# Side chains at the interface of a minibinder

The target is a YbaK/aminoacyl-tRNA synthetase-associated domain-containing protein from Halobacteriovorax.

Target sequence: MAYVDSKKVNYSHILHPAAYTAEDVAHSIHCPKHQLAKVIAIHADDRDLLAILPACDKLDMKSLKRELGSREVTLFSETELKTAFNDCEIGTTPVFGHLYGMDVIASTNLLEDAEIYFNAGTHTDAMKCTLEEFINIEHPVFAQISTLHKDNFVCRDLDY

Starting binder sequence: GKVSPEVVKNMKAFQRLSEIFAKYNKEPFELIMPDKKDPDYHYRIIFKWKGGKPIAEVYKEKKN

All structures and binding effects here are computed from modelled interfaces rather than measured.

## The binder's tail and the loop after its first helix

The first trial is K63N, in the binder's tail, where the lysine lies against target R66 and E67. The swap is predicted to strengthen binding and is carried forward. N63 keeps only the R66 contact. Elsewhere, binder E30 gains a backbone hydrogen bond with target P140, binder K26 eases away from target I135 and N136, and binder H42 loses its hydrogen bond to target E67. These scattered changes do not clearly explain the gain.

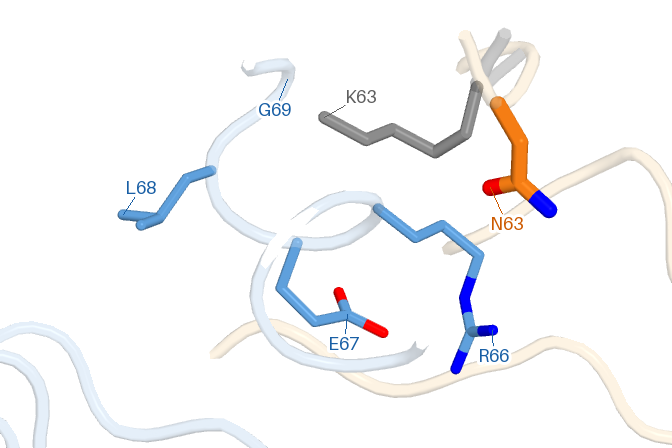
K63N near target R66, E67 and G69, with the old side chain gray, the new one orange and target residues blue. Dashes in these pictures mark polar contacts in a single prediction; some don't hold up in repeat predictions, and the text doesn't count them.

Next, N25I replaces a loop asparagine that only grazes target E132, I135 and N136. This variant is a far better predicted binder and becomes the best design so far. I25 settles against E132 and I135, and binder Y24 gains a backbone hydrogen bond to N136, although binder I20 loses touch with I135. A nonpolar side chain probably covers I135 and the carbon stem of E132 better than a polar amide can.

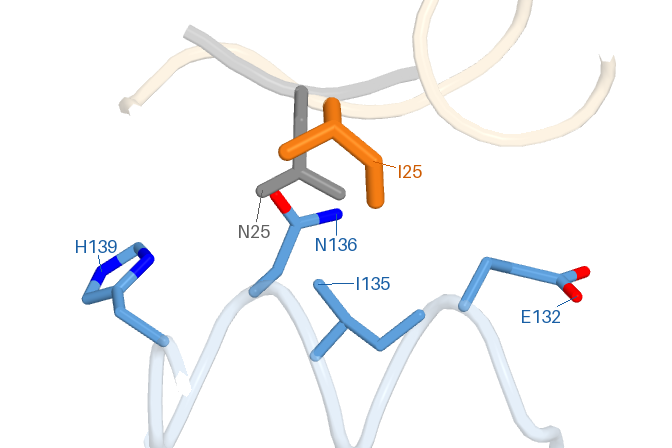
N25I with target E132, I135, N136 and H139.

## The first strand and the helix beside it

M33Q alters the binder's first strand, where the methionine rests on target Q144. It is computed to be strongly unfavorable. The variant cannot be placed reliably on the target, so its contacts are unknown. Glutamine is similar in length, which suggests that methionine's nonpolar character matters even beside a polar partner.

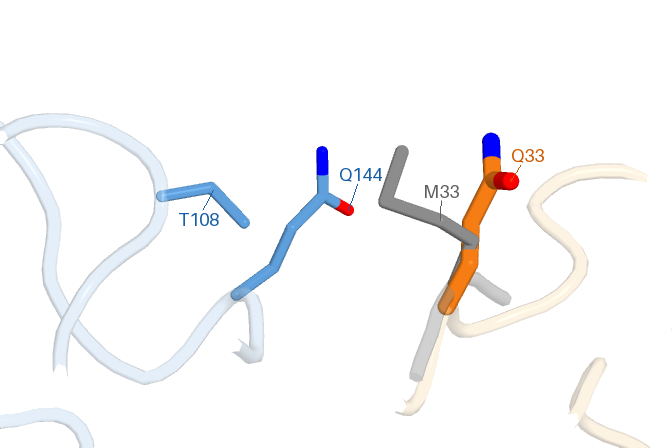
M33Q laid onto the earlier design's pose, with target T108 and Q144.

On the same strand, F29I replaces a ring that touches target I135, H139 and F142. The variant is predicted to bind much worse than the best design so far. Isoleucine still meets I135 and H139, but the F142 contact disappears and the binder shifts. The shorter, branched side chain seems unable to span this patch.

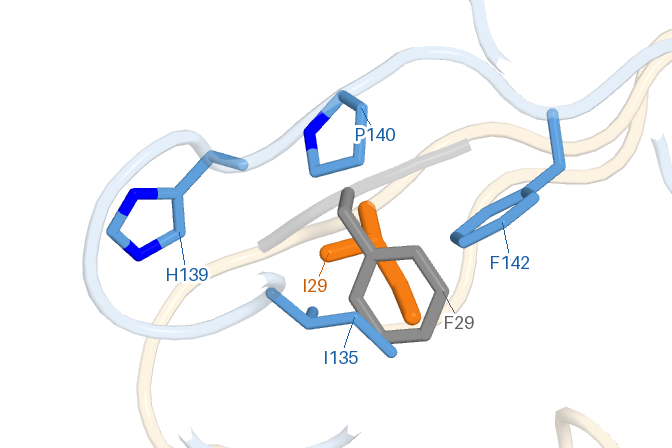
F29I with target I135, H139, P140 and F142.

L17I changes a leucine in the binder's first helix that sits against target L111 and F142. The result is far inferior by the score, and no dependable binding arrangement emerges. The two side chains are equally large, so shape is the likely issue: isoleucine branches closer to the backbone, which alters its packing and suits a helix less well.

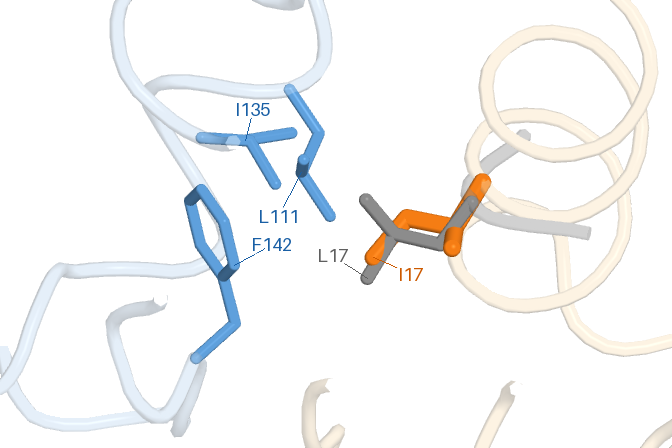
L17I with target L111, I135 and F142.

L17F offers the same target pair, L111 and F142, an aromatic ring in place of leucine. This swap is predicted to weaken binding greatly, and it leaves the binder's placement uncertain. The ring may be too bulky for the space, and being hydrophobic appears insufficient here.

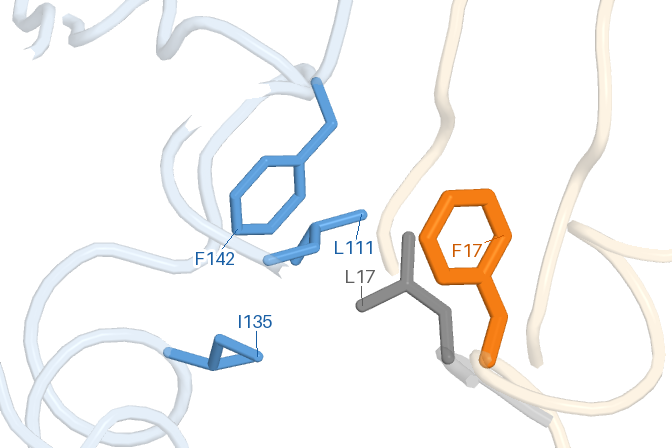
L17F overlaid on the earlier design's pose, with target L111, I135 and F142.

In the strand, E30I replaces a glutamate that lies on target V141 and forms backbone hydrogen bonds with P140 and F142. The swap is computed to be favorable and joins K63N/N25I in the best design so far. I30 retains the V141 contact and the F142 bond, though not the bond to P140. Isoleucine plausibly makes a better neighbor for the nonpolar valine, and its branching near the backbone generally suits strands.

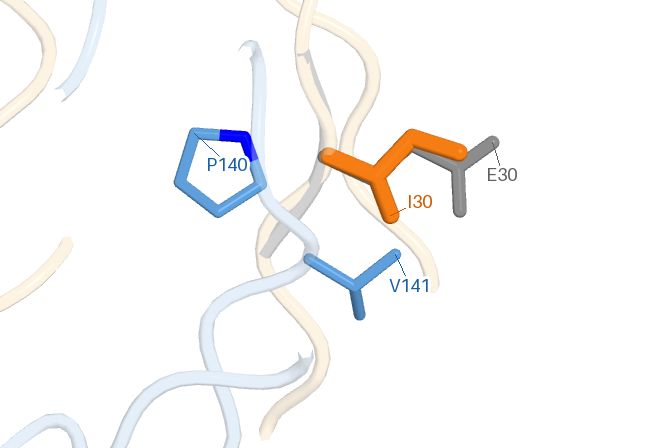
E30I with target P140 and V141.

## Where the helix turns into the loop

Y24H changes a helix tyrosine that leans on target E132 and has a backbone hydrogen bond to N136. The variant is a much poorer predicted binder. Histidine still touches E132, but the N136 bond is gone. The larger tyrosine ring may help hold this end of the helix where that bond can form.

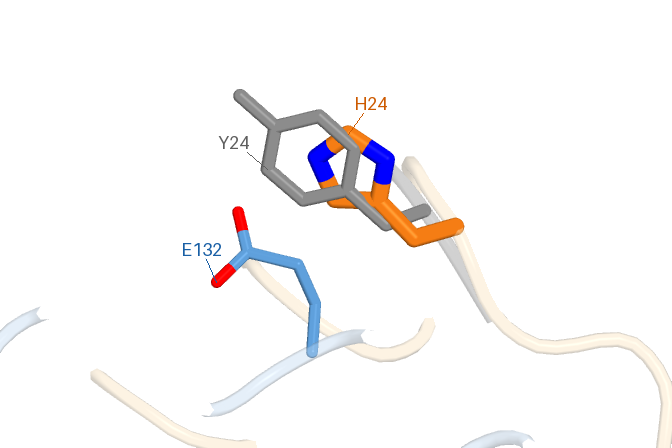
Y24H with target E132.

K26G removes the side chain of a loop lysine that only brushes target N136. It is computed to be highly unfavorable, with no trustworthy model of the complex. So faint a contact does not explain the loss. Glycine may instead loosen the loop that positions binder I25.

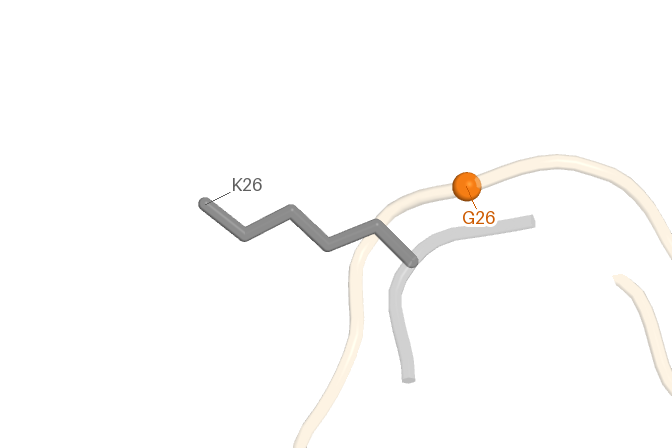
K26G, with no target residue close enough to be drawn.

E27D shortens an acidic loop residue that rests against target H139. Predicted binding is essentially unchanged, so E27 stays. Aspartate keeps the contact and adds a hydrogen bond to H139. An added bond need not bring a gain, perhaps because both partners must give up bonds to water.

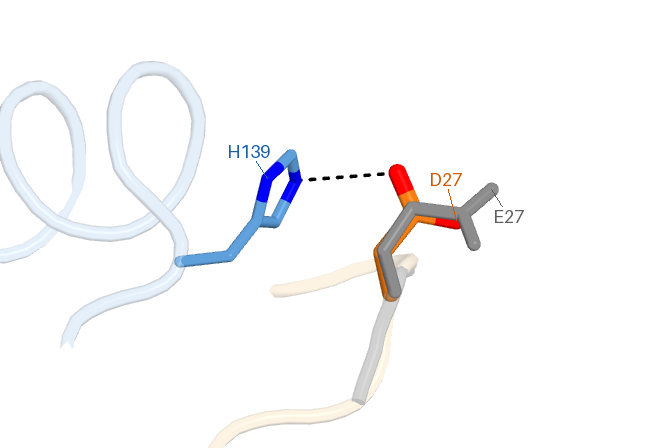
E27D with target H139.

## Around target V141 and F142

L17V puts a smaller residue where the binder's leucine meets target L111 and F142. The variant is predicted to bind far worse, and its position on the target is unresolved. Since valine, isoleucine and phenylalanine all fare badly, the site probably depends on leucine's particular reach and shape.

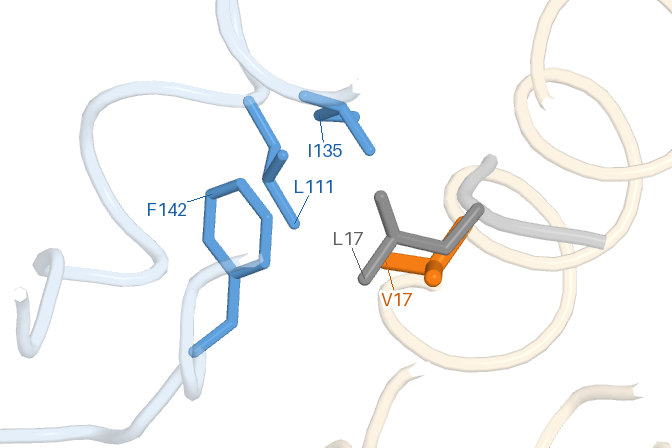
L17V superimposed on the earlier design's pose, with target L111, I135 and F142.

I30F exchanges the strand isoleucine that touches target V141 and pairs with the backbone of F142. This design is markedly inferior by the score. Phenylalanine preserves both interactions, so the contacts do not account for the drop. A compact, strand-favoring side chain may simply sit beside V141 better than either a large ring or a charged glutamate.

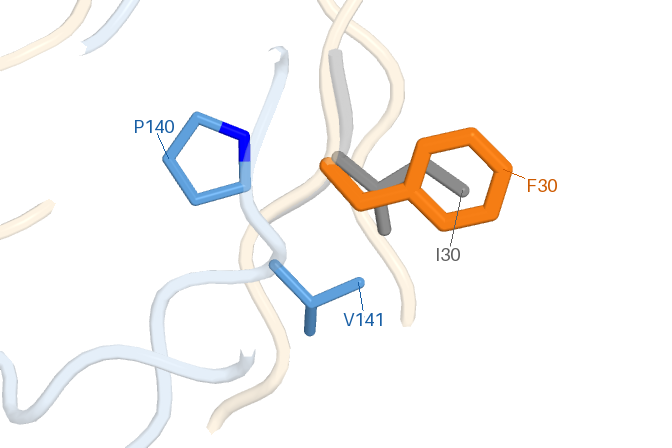
I30F with target P140 and V141.

One position along, L31F enlarges a leucine that contacts target F142. The swap is predicted to weaken binding sharply. The ring keeps F142 and also reaches target T108, but binder M33 and P34 both come away from target Q144. The extra bulk probably lifts the far end of the strand.

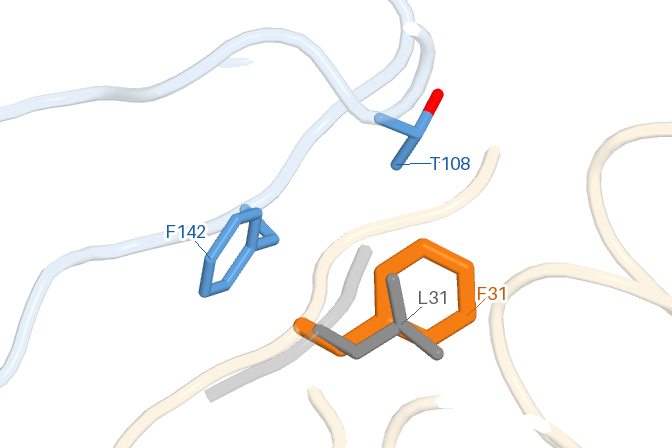
L31F with target T108 and F142.

F29A cuts the ring spanning target I135, H139 and F142 back to a methyl group. The variant is a poorer predicted binder. Alanine makes no lasting target contact, and binder R16 loses a hydrogen bond to the backbone of target D113. Both swaps at position 29 point to the value of the ring's reach. This setback is milder than that of F29I, possibly because a gap is less disruptive than an ill-fitting branch, though the two trials start from different designs.

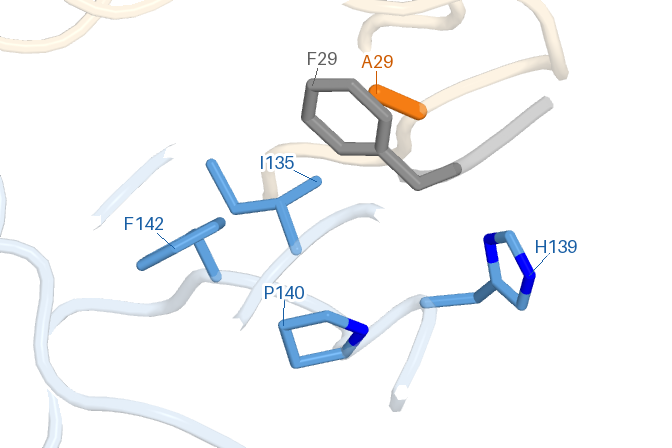
F29A with target I135, H139, P140 and F142.

## The flanks of the helix contact

A13I enlarges a helix alanine that lies just within reach of target T108 and L111. It is computed to be very unfavorable. Isoleucine presses on T108 without a steady contact to L111. There may be room for only a small residue here, and alanine is also the better helix former.

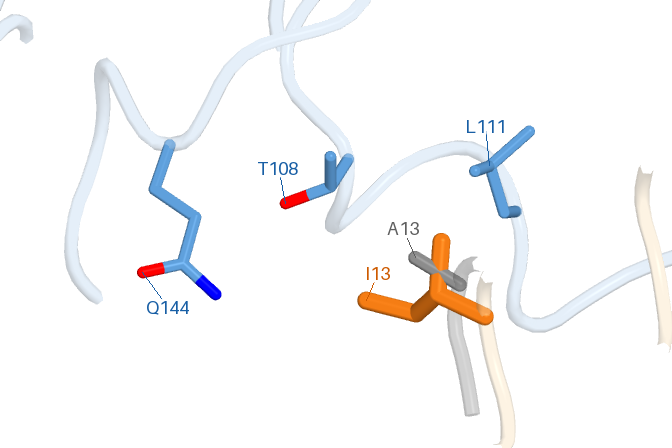
A13I with target T108, L111 and Q144.

I25T changes the loop isoleucine that covers target E132 and I135. The variant is predicted to bind much worse than the best design so far, and no reliable bound structure results. Threonine keeps the branching but is smaller and more polar. Together with the comparison to asparagine, this suggests that position 25 needs ample nonpolar surface.

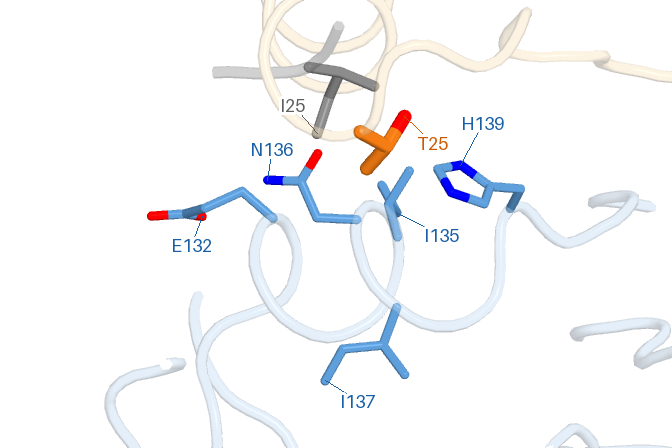
I25T laid onto the earlier design's pose, with target residues including E132, I135 and N136.

## The whole interface

The best design overall carries N25I/E30I/K63N. It is a far better predicted binder than the starting design, and its interface is modelled with confidence.

Final binder sequence: GKVSPEVVKNMKAFQRLSEIFAKYIKEPFILIMPDKKDPDYHYRIIFKWKGGKPIAEVYKEKNN

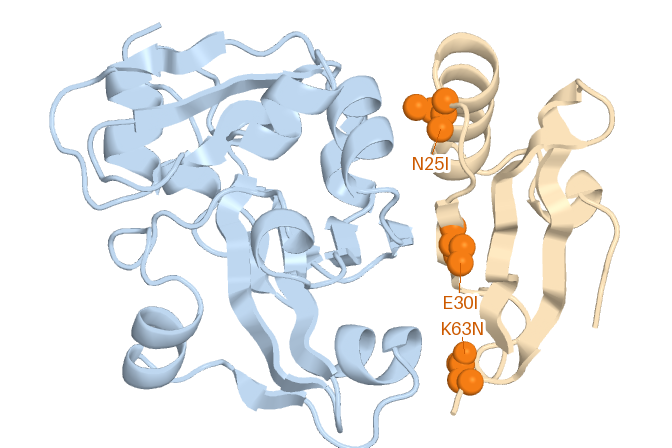
The whole final complex, with the target pale blue, the binder pale orange and side chains that differ from the start as orange spheres.

For this target, the predictions favor a binder strand that pairs with the backbone of target F142 through I30 and I32, whose compact, branched side chains lie on target V141. Around that pairing they favor closely fitted nonpolar residues: leucine at binder position 17 against target L111 and F142, leucine at 31 against F142, phenylalanine at 29 across I135, H139 and F142, and isoleucine at 25 over E132 and I135.

Toward the edges, the preferred binder residues are tyrosine at 24 beside target E132 and N136, methionine at 33 on target Q144, and asparagine at 63 by target R66. Binder R16 adds hydrogen bonds to the backbone of target L111 and D113, and binder position 27 accepts either acidic residue. The predictions argue against extra bulk at binder positions 13, 30 and 31, reshaping L17, shrinking the rings at 24 and 29, polar side chains at 25 and 33, and glycine at 26.